# Fitting a nanobody to a hydrophobic patch with a charged rim

A hydrophobic patch surrounded by charges poses two problems for a binder. Nonpolar side chains must fit closely enough to exclude water, and any charged group buried along the way needs a new partner. This largely helical site on a peptidase from Nocardioidaceae presents both, with methionine, leucine and isoleucine lying among acidic residues and arginine.

The target sequence: MRGPAVLPAVPGRPELPTGRERFDDLALGIVTEIDSRWQDRLGLVEYAVEDTPQIPDDWTSGTVPLSSLVRGSGATPTRLVLFRRPIEHRCETRTDLEAMVLTIVVEQVAELLGIEAEDVDPRYDTGD

The starting nanobody: QLQLQESGPGLVKPSETLSLTCTVSGGSVSIGGKAWGWIRQPPGKGLEWIGHIFNGRFTYYEPSLENRVTISVDTSKNQFSLKLSSVTAADTAVYYCARIRIANGTFHRGQGTLVTVSS

Co-folded model of the target and the binder:
């Protein structure tokens, strides 16, 4: 089942988090924090989680893509998708997972705003 | 202002280990959320990703090279390195170190250094 990263909970259903739901909750927290900081410049952005990636034809890395970003136009919102399985496979701990998801979201928001990733969220910038 | 500079021998004998170092200035290799890696361009061919290290811990290598490649970080010198073992003439290429953005795979690379594998 593909669950949205930023959709309301189903009314009346018990909250029994699965592994997918735990990822979605983590991603939602990060996305909400960053989106709220930049929402007046970002406009409407749709965030989603999918289990498996779509490989772009021009993909130059030997690695599986961790996210996709499709800019919106007119009534179509911009869409940022996180790919859960590749992200989880690269992480051992919850702290690793948070860092990777934060990095991905910050890099894609920086792309949308045309600014440096370090300017989107200071946690991305890492001192010596 | 991020600057990456490759260094190491330009000539390596077949069956030996190719060893290169990337010195980073204007940024730090020790910091989480960054991917540091190596790309090469064999003569007359396009760029080939070799591998990278993310968050100072997680290494990812091109599957065809995986058994011969090691990428590591030296935080005290702000450097990262490539070791490619058991080289053949097919490993002759210009080697680039790079910072790689993990979300989309784009990169900021150094000037490159030619490594020739020859008897």

All structures and binding effects described here are predicted by computation, not measured in a laboratory. Residues are numbered sequentially along each chain, without an antibody numbering scheme.

At the start, the binder's CDR1 loop lies beside target Tyr124 and Thr126, CDR2 faces target Arg90 and Asp96, and CDR3 covers the target helix around Ile104. Each design alters the incumbent, the best design so far, and is compared with it.

## 1. Ser30Thr and Lys34Val

Ser30Thr and Lys34Val, both in CDR1, are disfavored by the calculation. Binder Ser30 only grazes the target's C-terminus, while Lys34 rests against target Tyr124. Valine lacks lysine's reach and charge, which may matter, but the variant has no reliable pose to confirm it. The starting design remains the incumbent.

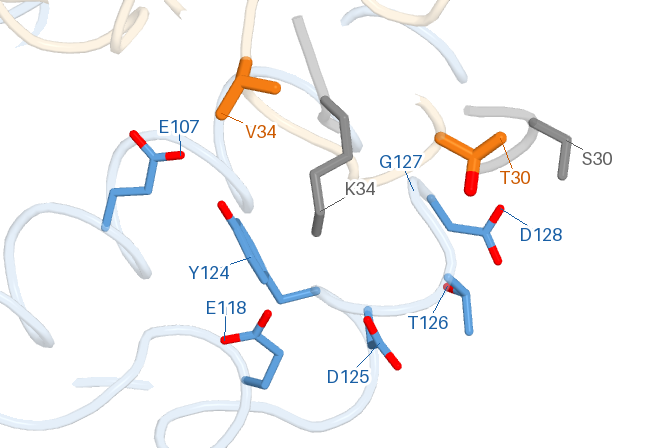
Ser30Thr and Lys34Val near target Tyr124, Asp125 and Asp128, with old side chains gray, new ones orange and target residues blue. These views use one predicted model apiece and draw its polar contacts as dashes; only those that persist from model to model count as bonds in the text.

## 2. Gly33Leu and Arg57Gly

The calculation strongly favors Gly33Leu with Arg57Gly, and both carry forward. In CDR1, Gly33 hardly meets the target, whereas leucine nestles against target Leu102, Arg123, Tyr124 and Gly127 and makes a backbone-to-backbone hydrogen bond with Tyr124. In CDR2, removing Arg57 costs salt bridges to target Glu92 and Asp96. The new packing plausibly outweighs that loss, though neither substitution is tested alone.

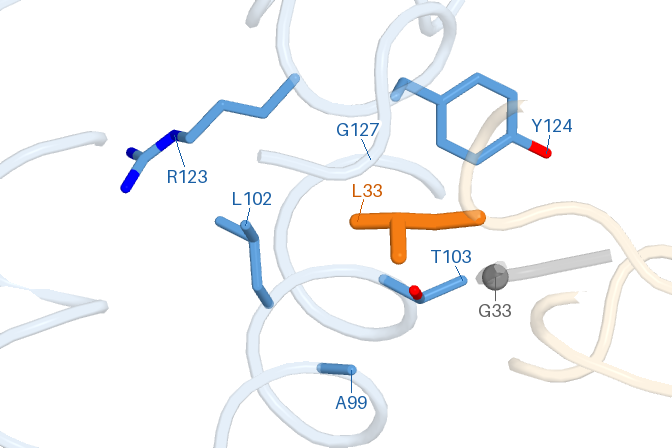
Gly33Leu among target Leu102, Arg123, Tyr124 and Gly127.

## 3. Phe54Leu and Ile102Leu

Phe54Leu and Ile102Leu are strongly disfavored. In the incumbent, Phe54 of CDR2 covers target Ala99, Met100 and Thr103, and Ile102 of CDR3 meets target Met100, Thr103 and Ile104. Both positions stay hydrophobic, yet the variant cannot be placed with confidence, suggesting that shape matters at one or both.

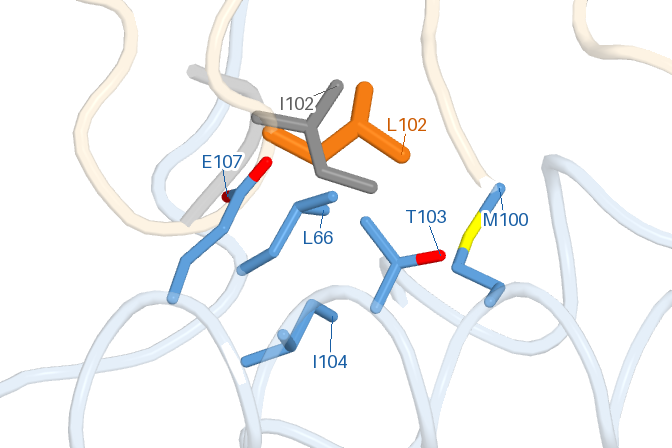
Ile102Leu beside target Met100, Thr103 and Ile104.

## 4. Tyr60Arg and Ile102Val

Pairing Tyr60Arg with Ile102Val is heavily disfavored. The incumbent's Tyr60, in CDR2, lies against target Arg90 and Met100 and hydrogen-bonds to the Arg90 backbone. Arginine would bring like charges together, and valine would take a carbon from CDR3's hydrophobic contact. With no dependable pose, both explanations are inferences.

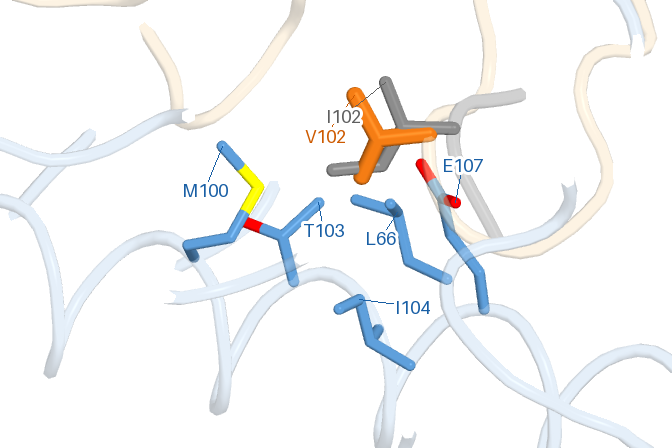
Ile102Val near target Leu66, Met100 and Ile104.

## 5. Leu33His and Ala103Lys

The calculation disfavors Leu33His and Ala103Lys by a wide margin. Histidine puts a polar ring where binder Leu33 meets target Leu102 and Tyr124. In CDR3, Ala103 sits against target Ile104, Glu107 and Gln108, its backbone hydrogen-bonded to target Ser67 and Glu107. Lysine may be too large for so close an approach, although the variant's placement is uncertain.

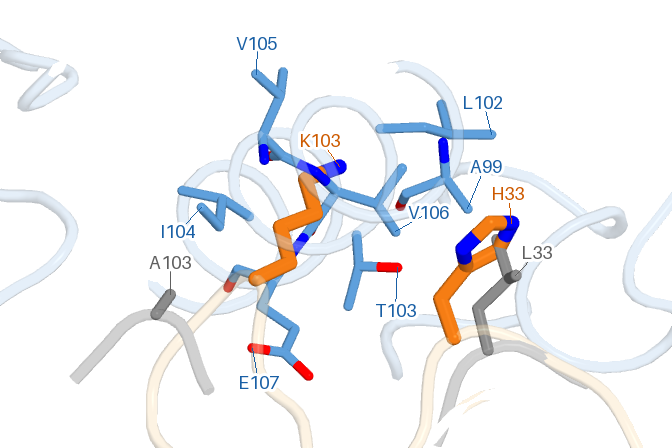
Leu33His and Ala103Lys laid onto the incumbent's pose, near target Leu102, Ile104 and Glu107.

## 6. Lys34Ile and Tyr60Glu

Lys34Ile with Tyr60Glu is strongly disfavored. Binder Glu60 gains a salt bridge to target Arg90 but gives up tyrosine's hydrogen bond and Met100 contact. Binder Ile34 touches target Asp125 without the salt bridge lysine makes there, and CDR1 also loses contact with target Leu102, Arg123 and Thr126. That loosening may outweigh the new charge pair.

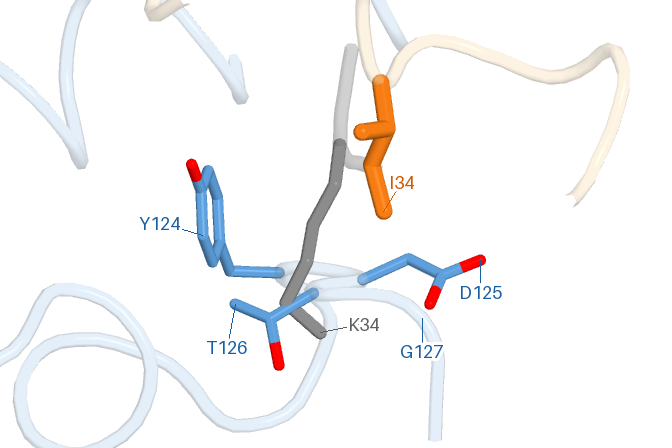
Lys34Ile beside target Tyr124, Asp125 and Thr126.

## 7. Tyr60Ser and Arg99Ala

Next come Tyr60Ser and Arg99Ala, which the calculation strongly disfavors. Serine is probably too short to reproduce tyrosine's contacts with target Arg90, and alanine cannot replace the hydrogen bond from CDR3's Arg99 to target Tyr124. No trustworthy pose emerges to show which loss matters more.

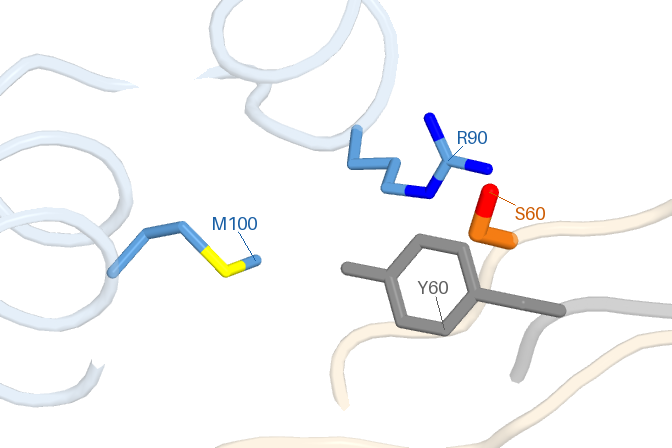
Tyr60Ser with target Arg90 and Met100.

## 8. Phe58His and Ile102Tyr

Phe58His and Ile102Tyr are heavily disfavored. In CDR2, histidine only brushes target Asp96, where phenylalanine rests firmly. Binder Tyr102 gains a backbone hydrogen bond with target Leu66 but loses target Ile104. The nanobody shifts, gaining a salt bridge to target Glu118 while giving up contacts with target Thr63, Thr126 and Gly127. The larger ring may fit only by displacing the binder.

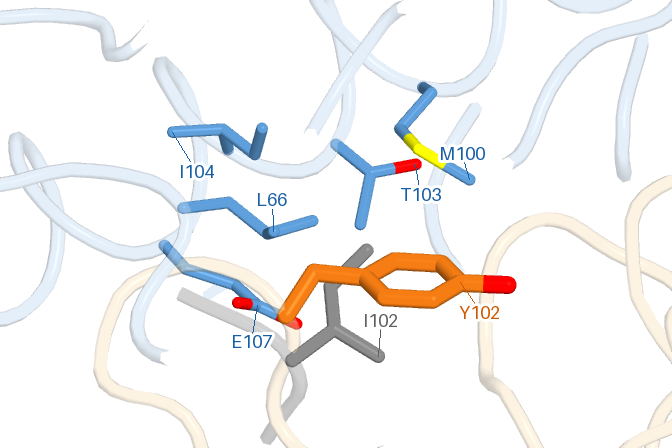
Ile102Tyr among target Leu66, Met100, Thr103 and Ile104.

## 9. Lys34His and Asn104Ala

The calculation disfavors Lys34His with Asn104Ala. Binder His34 stays against target Tyr124 and hydrogen-bonds to its backbone, but the salt bridge to target Asp125 disappears. In CDR3, alanine forfeits only a glancing contact with target Gln108. Since histidine is mostly neutral, the lost charge seems the likelier cause.

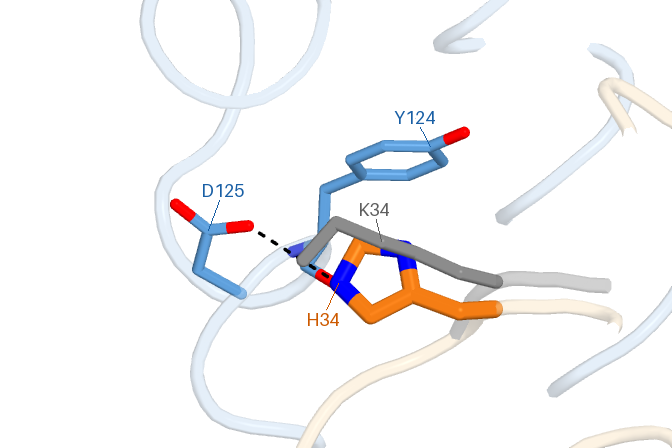
Lys34His next to target Tyr124 and Asp125.

## 10. Phe58Asp and Arg101Ser

Phe58Asp and Arg101Ser are disfavored by a large margin. The incumbent's Phe58 leans on target Asp96, and Arg101 of CDR3 lies along target Glu107. Both substitutions remove bulk and make the binder more negative beside acidic residues. Repulsion and lost packing are reasonable suspects, though the model finds no convincing pose.

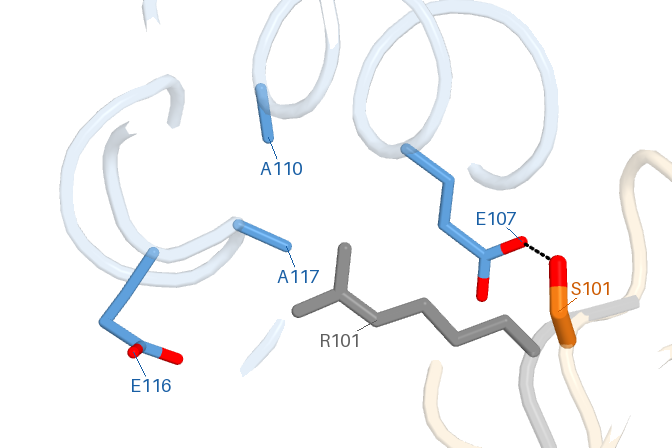
Arg101Ser near target Glu107, Ala110 and Glu116.

## 11. Gly57Arg and Tyr60Asp

Gly57Arg with Tyr60Asp is strongly favored by the calculation, and this design becomes the incumbent. Binder Arg57 returns with its salt bridges to target Glu92 and Asp96. Binder Asp60 trades tyrosine's hydrogen bond for a salt bridge to target Arg90, and between them Phe58 gains contact with target Arg90 and Cys91.

CDR2 now complements both kinds of charge, which probably explains the gain. Glutamate makes the same Arg90 bridge in design 6, however, so that bridge alone guarantees nothing.

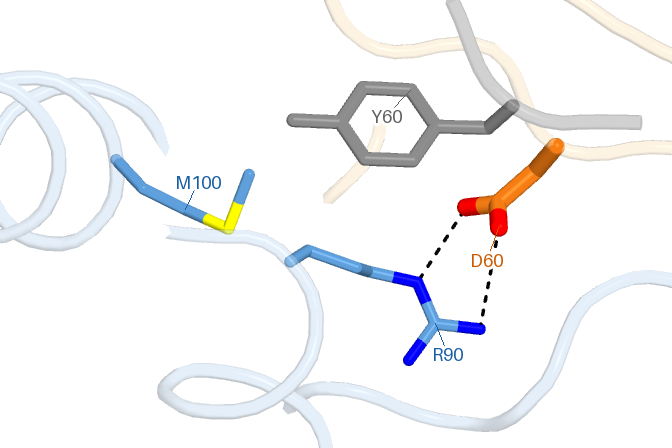
Tyr60Asp beside target Arg90 and Met100.

## 12. Phe58Ile and Arg101Tyr

The calculation favors Phe58Ile and Arg101Tyr, so both join the incumbent. Binder Ile58 keeps target Arg90 and Asp96 while exchanging Cys91 and Glu92 for Met100, a natural partner for an aliphatic side chain. Binder Tyr101 stays on target Glu107 without arginine's salt bridge to target Glu111, and nearby Arg99 of the binder regains its hydrogen bond to target Tyr124. Better nonpolar packing may contribute, but the two effects cannot be separated.

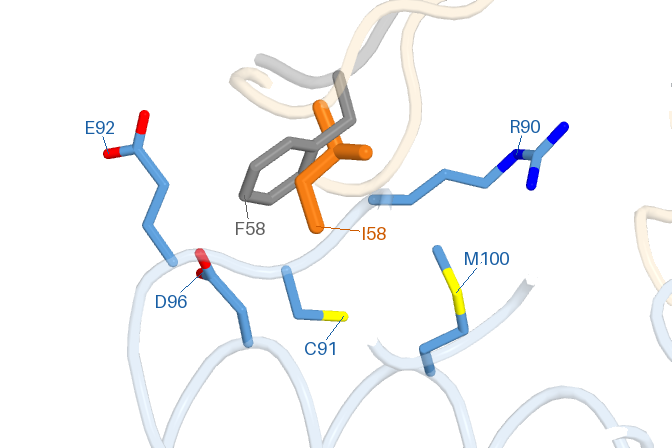
Phe58Ile among target Arg90, Glu92, Asp96 and Met100.

## 13. Ile58Arg and Asp60Trp

Ile58Arg and Asp60Trp are disfavored. Binder Arg58 forms salt bridges with target Glu92 and Asp96 but leaves Met100, while Trp60 touches target Arg90 without pairing its charge. The new bridges may add little where binder Arg57 already supplies a positive charge.

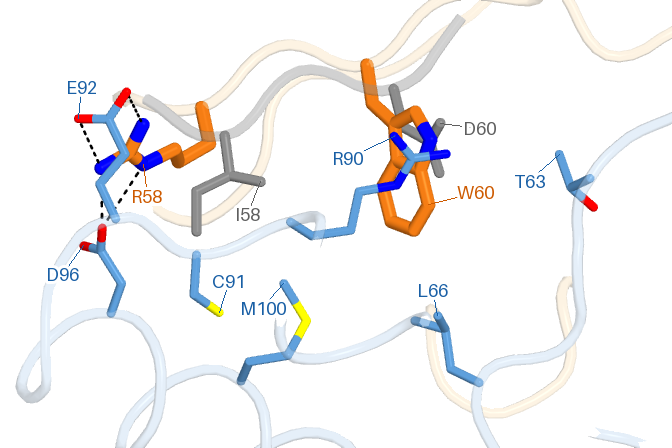
Ile58Arg and Asp60Trp near target Arg90, Glu92, Asp96 and Met100.

## 14. Leu33Val and Phe54Ser

With Leu33Val and Phe54Ser, the design is strongly disfavored. Binder Val33 keeps the backbone bond to target Tyr124 but swaps target Leu102 and Gly127 for Ala99 and Thr103. Binder Ser54 makes no lasting contact, abandoning the ring's place on target Ala99, Met100 and Thr103. Uncovering that surface is probably costly, although valine may share the blame.

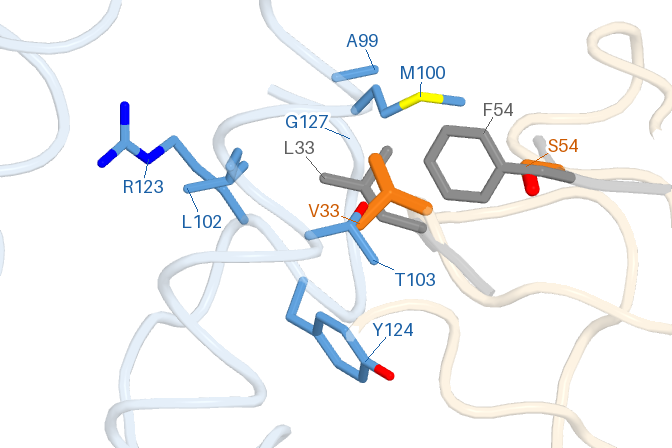
Leu33Val and Phe54Ser with target Ala99, Met100, Leu102 and Tyr124.

## 15. Arg99Ile and Tyr101Asp

The calculation heavily disfavors Arg99Ile with Tyr101Asp. The incumbent's Arg99 pairs with target Glu118 and hydrogen-bonds to target Tyr124, neither of which an isoleucine side chain can do. Aspartate would also set a negative charge beside target Glu107. A charge mismatch seems likely, but the variant's pose is unresolved.

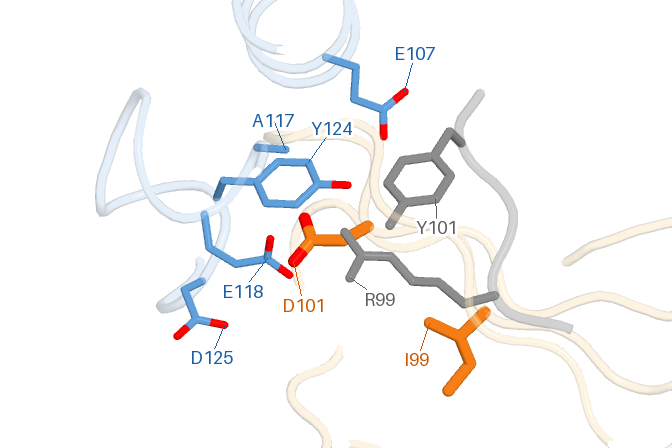
Arg99Ile and Tyr101Asp laid onto the incumbent's pose, near target Glu107, Glu118 and Tyr124.

## 16. Ile31Ser and Ile102Phe

Ile31Ser and Ile102Phe are strongly disfavored. In CDR1, serine loses isoleucine's contact with target Thr126 and merely skims Asp125. Binder Phe102 keeps the same partners as Ile102, so its contacts do not explain the result. Elsewhere, binder Lys34 leaves target Tyr124 and binder Ile58 leaves target Arg90 and Met100, suggesting a poorer overall fit.

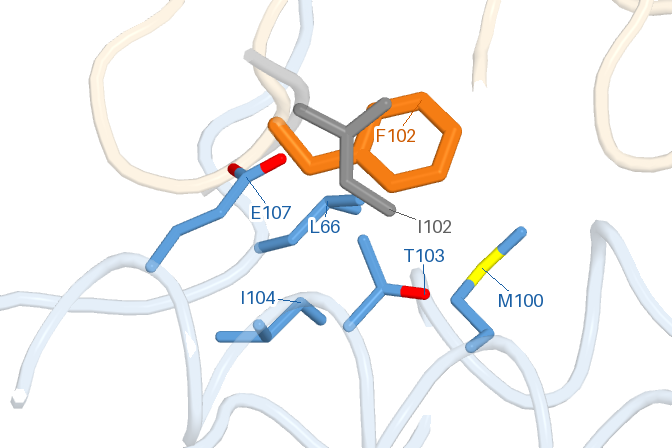
Ile102Phe among target Leu66, Met100, Thr103 and Ile104.

## 17. Leu33Gly and Asp60His

The calculation disfavors Leu33Gly and Asp60His. Binder Gly33 makes a backbone hydrogen bond to target Thr103 but surrenders leucine's contacts with target Leu102, Tyr124 and Gly127. Binder His60 holds target Arg90 by a hydrogen bond in place of a salt bridge. Either loss could contribute, and the incumbent stands.

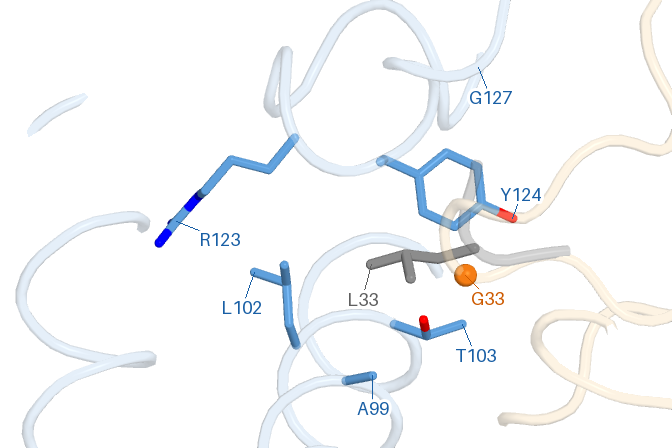
Leu33Gly near target Leu102, Thr103, Tyr124 and Gly127.

## What this target wants from a binder

Design 12 ranks highest and is strongly favored over the start, with a confidently predicted interface. It carries Gly33Leu, Phe58Ile, Tyr60Asp and Arg101Tyr, with Arg57 restored.

Its sequence: QLQLQESGPGLVKPSETLSLTCTVSGGSVSIGLKAWGWIRQPPGKGLEWIGHIFNGRITDYEPSLENRVTISVDTSKNQFSLKLSSVTAADTAVYYCARIYIANGTFHRGQGTLVTVSS

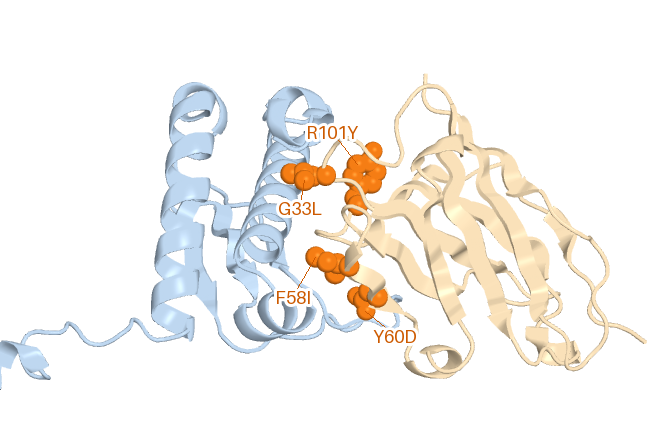
The whole final complex, with the target pale blue, the binder pale orange and side chains that differ from the start as orange spheres.

Because substitutions come in pairs, preferences at single positions are inferences. At the center, the predictions favor closely fitted hydrophobic side chains: binder Phe54, Ile58 and Ile102 around target Met100, and a small Ala103 whose backbone reaches target Ser67 and Glu107. In CDR1, they favor Leu33 against target Leu102 and Tyr124, with Ile31 on target Thr126.

Around the rim, the predictions favor complementary charges. Binder Lys34 faces target Glu118 and Asp125, binder Arg99 shares Glu118, binder Arg57 meets target Asp96, and binder Asp60 meets target Arg90. Binder position 101 accepts a neutral tyrosine lying on target Glu107.

The calculations argue against reshaping binder Ile102, since every design with leucine, valine, phenylalanine or tyrosine there is strongly disfavored. They also discourage shrinking binder residues 33 or 54, removing the positive charge at 34 or 99, and placing acids at 58 or 101. A new salt bridge appears to help predicted binding only when the surrounding packing survives.